A minibinder for a VRR-NUC domain-containing protein

The target is a VRR-NUC domain-containing protein from Psychrobacter, and the sequence used may be just one domain of it.

Target sequence: MPAKSEDDIQISIIKWAVLQKYKGRTLDYYIVHVPNGGYRKGREGAKLKRMGVQAGYPDLILDIPKGGYHGLRIELKKPKGSVTRDNQKQRIAALIDEGYYAEVCKGFQDTTQTIKRYMAGELLITDKQGEYCD

Starting 73-residue minibinder: EREEARAAVGNPAEARRLLEKLERKARESGNVSSNVREQLRIFRKLVRKAEKGKKISKSYAFRVAMQLFALLQ

Backbone model:
């Protein structure tokens, strides 16, 4: 069977977030997708870059402070065969330095579990996050 | 606790002192979870890097120290 794309996984995460209650809304109200590229090339890609699209920026922003963090930033990856590129690592390190919880999440379950733990204030710093700052 | 964590991330000798304090607290508590062990391992690694003069993220190190204080309460 063909593997789910990152876009398909992200759509599933948003469908999940629509079902999560938070302060009289659903969690998707506070989650923003960062359109960092995809297949848009040529003049359209150049225009997006001039409008401030930042290569390597994490795919998902959760704009709720929790656990002493300013917010959650997720670089979404497929469960297998994915590679975190250097510009993605640099962005994660910079966000950690600014007091955000930033991490790579692989697949639907990893991502939704991370969001749940973040919202509970239960996410602990990982060794992998320190590696980005090396 | 907060001021100790700040001092530790700015000075390797203070970082070593805080690590020794936290390791002592963990031994004295008698209830050392896998989370405490992992966070101590991470902090120990950071202290060693700082002692070698290697650059570390102060925000990352501060957060590890604060999480250890919370876990060892």

The target's site combines loop residues Gly67 to Tyr69, a region around Ile96 and Asp97, and a stretch of loop and helix from Leu123 to Asp134. The binder faces it mainly with helices 3 and 4. All structures and changes in binding here are computed predictions, and none is confirmed by measurement. Each variant alters the current lead, the best binder so far, and is compared with it.

What does p.Gln39Arg do in binder helix 3, where the glutamine only grazes target Leu124 and Ile125?

Result: Predicted affinity is higher, and this variant becomes the current lead. Arg39 rests against target Leu124 and hydrogen-bonds to the backbone of target Ile125. Its longer side chain probably closes a gap that glutamine leaves open.

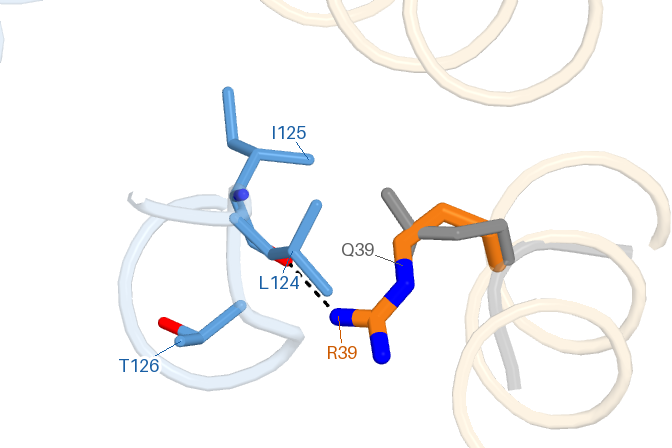
Here p.Gln39Arg appears beside target Leu124, Ile125 and Thr126, with the old side chain gray, the new one orange and the target's residues blue. In every panel, a dashed line is a polar contact in that particular model; a bond that most other predictions lack is treated as absent in the text.

What about p.Ile42Leu + p.Arg63Phe? Ile42, in helix 3, lies against target Thr126 and Asp127. Arg63, in helix 4, contacts target Gly68, Tyr69 and Ile125 and hydrogen-bonds to the Gly68 backbone.

Result: The pair is expected to reduce affinity sharply and is dropped. The binder has no reliable modelled placement, so neither altered branching at 42 nor the loss of arginine at 63 can be singled out.

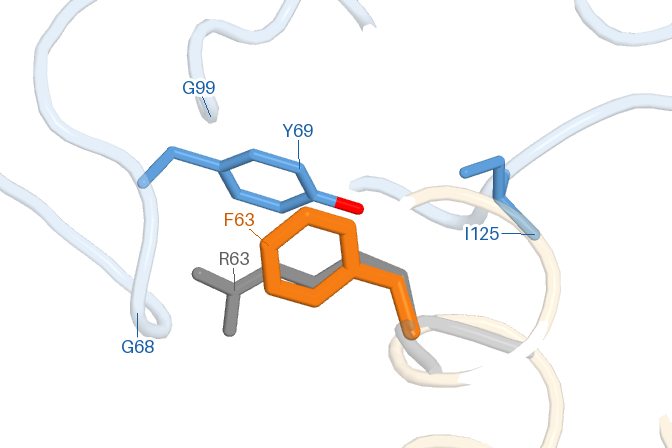
The substitution p.Arg63Phe is overlaid on the earlier pose near target Gly68, Tyr69 and Ile125.

How does p.Arg63Phe + p.Val64Ala fare? Arg63 has the contacts just described, and its neighbour Val64 presses against target Ile125.

Result: This variant is predicted to bind more tightly and becomes the current lead. Phe63 lies against target Gly68 and Tyr69, Ala64 only skims target Ile125, and binder Ile42 now reaches that isoleucine. A flat ring plausibly suits a glycine and tyrosine surface, while alanine may let the helices settle closer. The earlier setback could therefore reflect Leu42, or a need for Ala64 alongside Phe63.

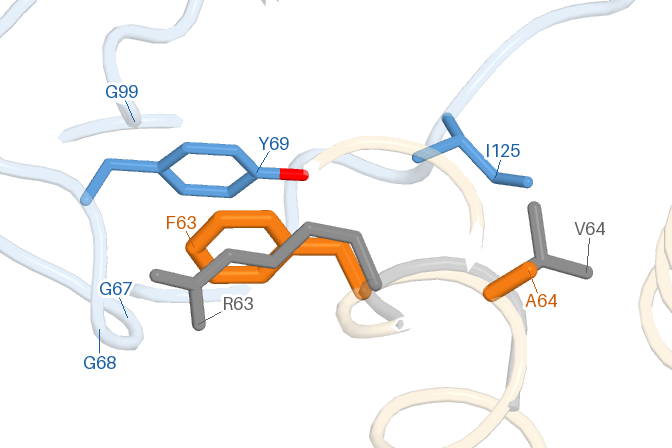
The pair p.Arg63Phe + p.Val64Ala is shown with target Gly68, Tyr69 and Ile125.

What follows from p.Glu38Arg + p.Arg39Leu in helix 3? Glu38 sits near the like charge of target Asp127. Arg39 touches target Leu124 and Ile125 and bonds to the latter's backbone.

Result: The pair comes out ahead in the prediction and is carried forward. Arg38 now supplies the hydrogen bond to the target Ile125 backbone, and Leu39 nestles against that residue. Binder Lys45 loses its salt bridge to target Asp127, while binder Ile42 and Gln67 lose nonpolar contact with target Thr126 and Ile125, respectively. Relieving repulsion while keeping the backbone bond may outweigh these losses, though neither substitution can be credited alone.

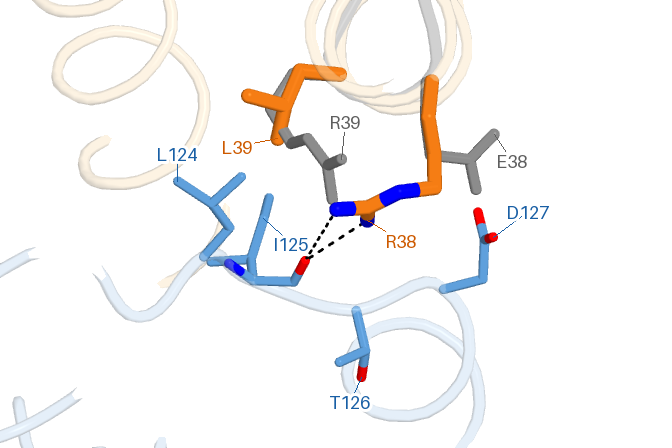
Target Leu124 through Asp127 are drawn with p.Glu38Arg + p.Arg39Leu.

Does p.Ala64Gly matter, given that the alanine only brushes target Ile125?

Result: Predicted affinity is essentially unchanged, and the current lead keeps Ala64. Glycine's contact is equally faint, while binder Leu39 picks up target Leu124 and binder Ile42 regains target Thr126. The methyl group apparently contributes little.

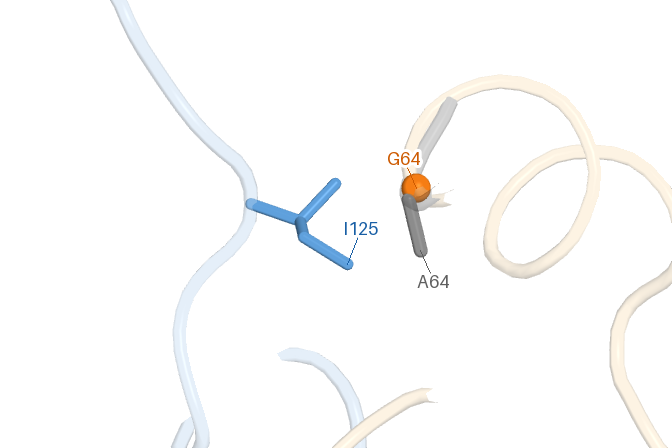
The substitution p.Ala64Gly is shown next to target Ile125.

What happens with p.Phe63Tyr + p.Gln67Met in helix 4? Phe63 covers target Gly68 and Tyr69. Gln67 touches target Leu124 and hydrogen-bonds to target Tyr69 and the Ile125 backbone.

Result: This is a much poorer predicted binder, with no dependable pose, and it is set aside. Methionine cannot reproduce glutamine's amide hydrogen bonds, a plausible cause, although the added hydroxyl at 63 may also matter.

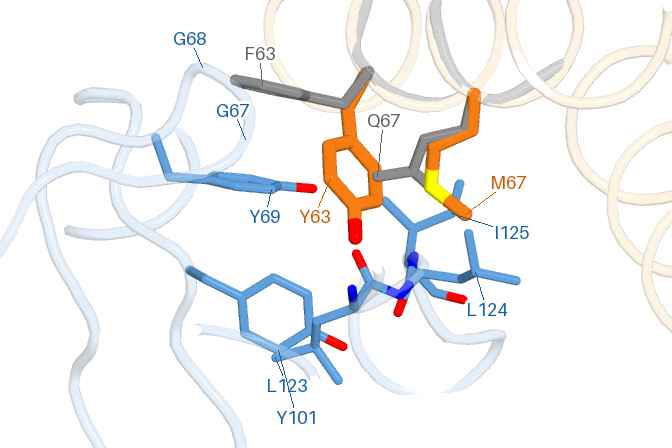
The pair p.Phe63Tyr + p.Gln67Met is laid onto the earlier pose beside target Gly68, Tyr69, Leu124 and Ile125.

How about p.Ile42Val, which shortens a side chain resting on target Ile125 and Asp127?

Result: The prediction is about level, so Ile42 stays. Valine only just reaches those residues, but binder Arg38 gains a salt bridge to target Asp127, which may compensate.

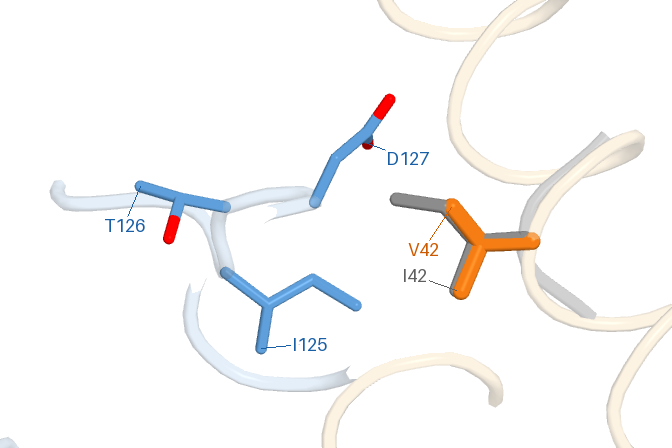
Target Ile125, Thr126 and Asp127 accompany p.Ile42Val.

What does p.Leu39Ala + p.Lys49Arg do in helix 3? Leu39 leans on target Ile125, and Lys49 forms a salt bridge with target Asp134.

Result: The variant is predicted to bind far more weakly and is discarded. Ala39 makes no lasting contact, and Arg49, despite its positive charge, scarcely reaches target Asp134. Either the lost hydrophobic contact or the lost ion pair could be responsible.

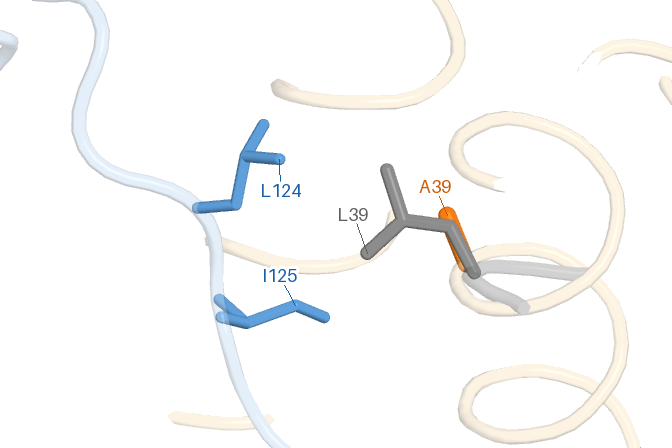
The substitution p.Leu39Ala is shown near target Leu124 and Ile125.

And p.Ser57Met + p.Tyr60Lys? Ser57, in the loop before helix 4, hydrogen-bonds to target Asp97 and touches target Cys133. Tyr60, in that helix, contacts target Ile125, Gln129 and Gly130 and bonds to the backbones of target Thr126 and Gly130.

Result: Predicted affinity is much lower, and the current lead stands. No convincing pose emerges. Lysine probably cannot replace tyrosine's broad ring and precisely placed hydroxyl, and methionine lacks serine's hydroxyl, so both are suspects.

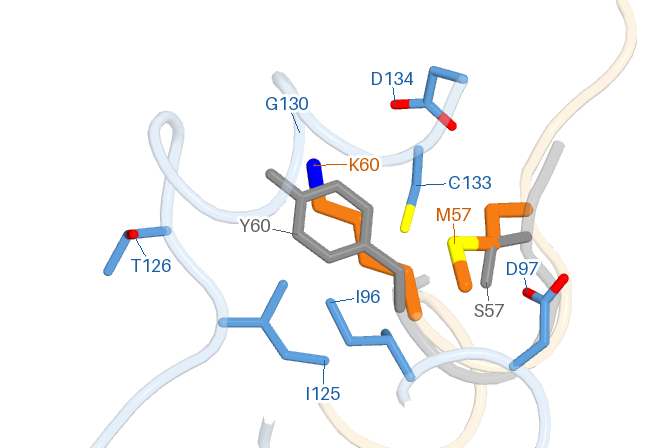
The pair p.Ser57Met + p.Tyr60Lys appears with target Asp97, Ile125, Thr126, Gly130 and Cys133.

What comes of p.Asn35Asp + p.Gln67Met? Asn35, in helix 3, sits against target Leu124, as does Gln67 with its bonds to target Tyr69 and Ile125.

Result: The pair falls far behind in the prediction and is not kept. Its placement is uncertain. Losing the amide at 67 is again a candidate cause, but so is putting a charge beside a leucine.

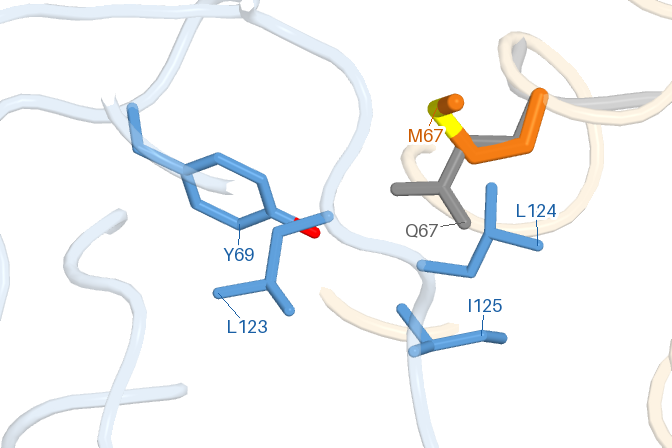
The substitution p.Gln67Met is superimposed on the earlier pose with target Tyr69, Leu124 and Ile125.

How does p.Ala64Asn + p.Gln67Met compare? Ala64 lightly touches target Ile125, whose backbone Gln67 links to target Tyr69 through hydrogen bonds.

Result: It is expected to reduce affinity greatly, leaving the current lead in place. Again the pose is unresolved. Met67 recurs across these setbacks, though never alone, and a larger, polar residue at 64 may also crowd target Ile125.

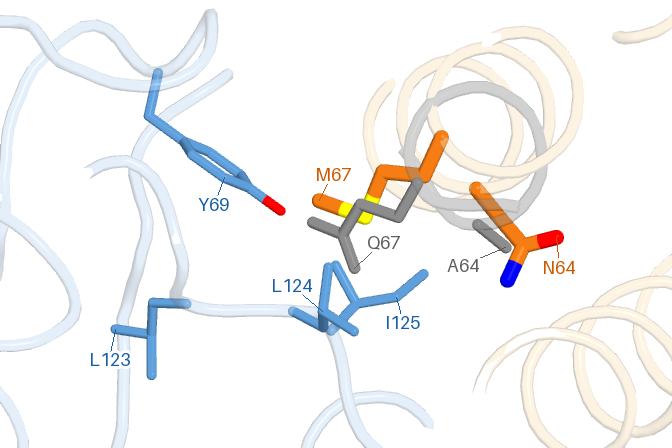
Target Tyr69, Leu124 and Ile125 are shown with p.Ala64Asn + p.Gln67Met.

What about p.Ser59Gln + p.Phe63Ile in helix 4? Ser59 hydrogen-bonds to the target Ile96 backbone and touches target Asp97, while Phe63 lies on target Gly68 and Tyr69.

Result: This much poorer predicted binder is passed over. Gln59 loses the backbone bond and meets target Glu98 instead. Ile63 keeps the ring's partners and adds target Gly99 and Ile125, but binder Leu39 loses target Ile125 as other contacts shift. The new contacts apparently cannot make up for the disturbed fit.

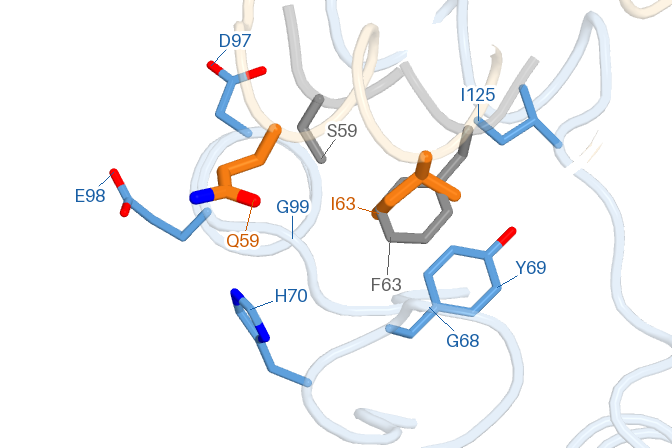
The pair p.Ser59Gln + p.Phe63Ile is drawn with target Gly68, Tyr69, Glu98, Gly99 and Ile125.

What is the effect of p.Arg41Tyr + p.Ser57Tyr? Arg41, in helix 3, forms a salt bridge with target Asp127, and Ser57 contacts target Asp97 and Cys133.

Result: Binding is predicted to be far weaker, with no trustworthy pose, and neither substitution is kept. Tyrosine cannot form the salt bridge at 41 and may be too bulky at 57, but their effects cannot be separated.

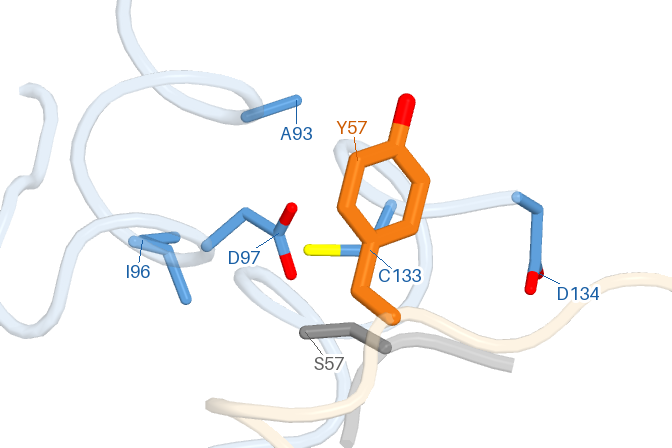
The substitution p.Ser57Tyr is shown near target Ile96, Asp97 and Cys133.

What does p.Gln67Val do by itself, at the position that touches target Leu124 and bonds to target Tyr69 and Ile125?

Result: Predicted affinity drops steeply, so Gln67 stays. The binder finds no well-defined position. This single substitution shows that the position matters, and together with the methionine variants it suggests that a nonpolar side chain cannot stand in for the amide.

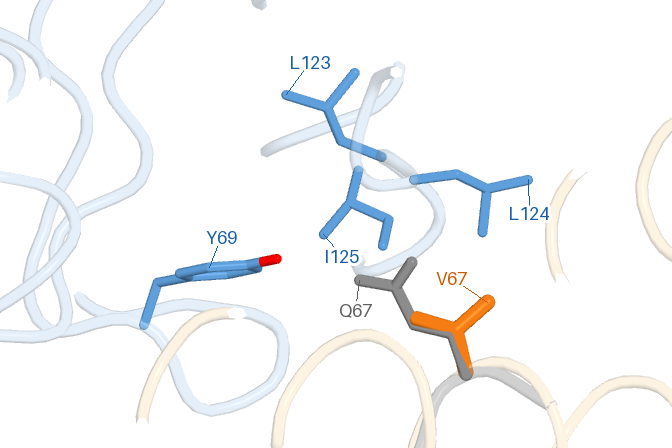
The substitution p.Gln67Val is overlaid on the earlier pose by target Tyr69, Leu124 and Ile125.

How does p.Ala64Arg fare, where alanine makes only glancing contact with target Ile125?

Result: It comes out far behind in the prediction, without a credible pose, and is dropped. Since glycine, alanine and valine all allow a pose, arginine probably brings too much bulk or charge into a tight, nonpolar spot.

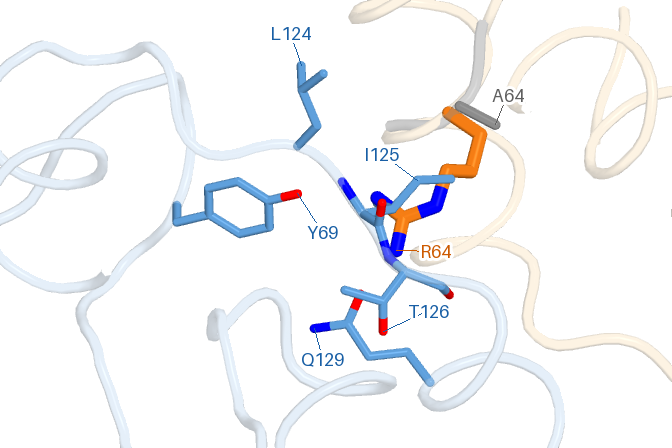
The substitution p.Ala64Arg is laid onto the earlier pose near target Tyr69, Ile125 and Gln129.

What happens with p.Arg38His + p.Phe63Asp? Arg38 bonds to the target Ile125 backbone, and Phe63 contacts target Gly68 and Tyr69.

Result: The pair is expected to reduce affinity, and the current lead remains. His38 keeps the backbone bond, but Asp63 touches only target Tyr69. Binder Ser59 shifts its backbone bond from target Ile96 to Asp97, and binder Lys45 regains its salt bridge. Poorer coverage of the loop is a likely cost, though histidine's weaker charge may contribute.

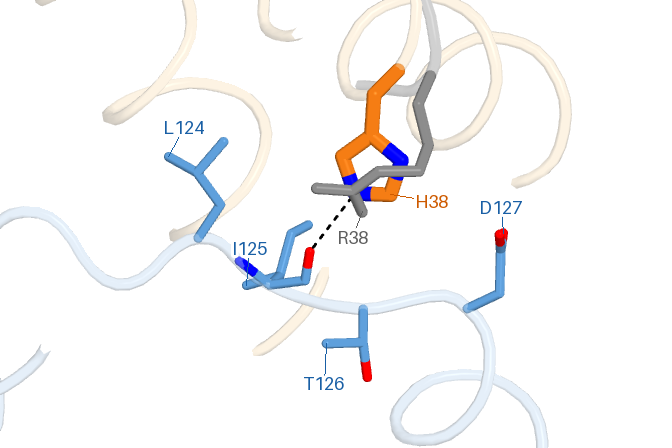
Target Leu124 through Asp127 are shown with p.Arg38His.

And what of p.Arg41Leu + p.Leu71Tyr? Arg41 pairs with target Asp127, while Leu71, in helix 4, just grazes target Leu124.

Result: The variant is a poorer predicted binder and is not adopted. Tyr71 contacts target Leu124 more fully, but Leu41 has no stable partner. The added contact probably fails to repay the lost salt bridge.

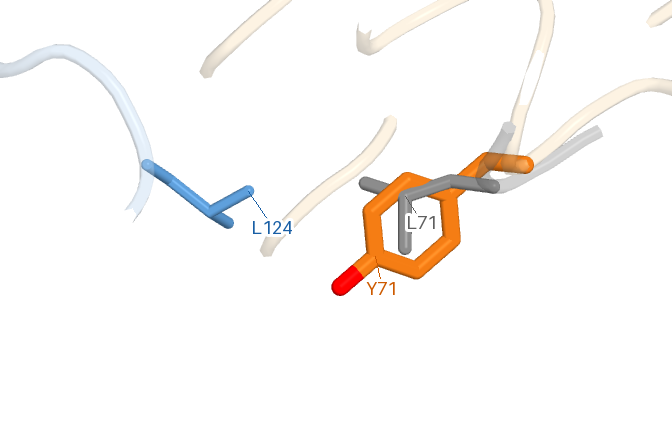
The substitution p.Leu71Tyr is shown beside target Leu124.

The best design overall differs from the start by p.Glu38Arg + p.Gln39Leu + p.Arg63Phe + p.Val64Ala. It is predicted to bind far more tightly than the starting binder, with a confidently modelled interface.

Final sequence: EREEARAAVGNPAEARRLLEKLERKARESGNVSSNVRRLLRIFRKLVRKAEKGKKISKSYAFFAAMQLFALLQ

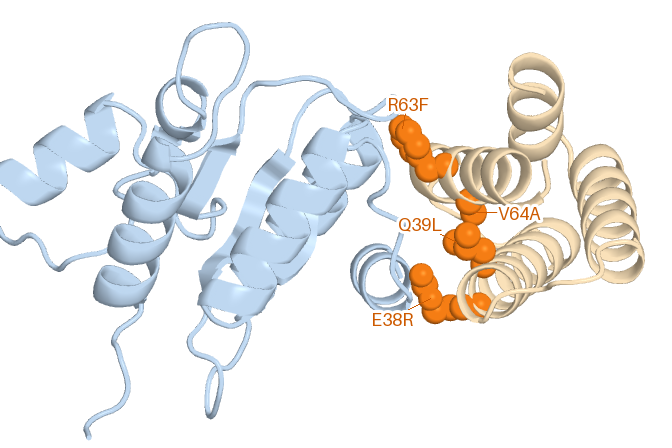
The whole final complex shows the target in pale blue, the binder in pale orange and the side chains that differ from the start as orange spheres.

What does this target want from a binder? The predictions favor surrounding target Ile125 with hydrophobic side chains, Leu39, Ile42 (or valine) and Tyr60, while Arg38 and Gln67 hydrogen-bond to its backbone. Single substitutions most directly support glutamine at binder position 67 and a small residue, alanine or glycine, at 64.

Less directly, from paired substitutions, the predictions favor Phe63 against target Gly68 and Tyr69, Tyr60 bonding to the backbones of target Thr126 and Gly130, and small hydroxyl-bearing Ser57 and Ser59 near target Ile96 and Asp97. They also favor positive Arg41 and Lys49 opposite target Asp127 and Asp134. They argue against nonpolar replacements at 67, arginine at 64 and, more tentatively, bulk at 57 or 59 and negative charge at 38 or 63.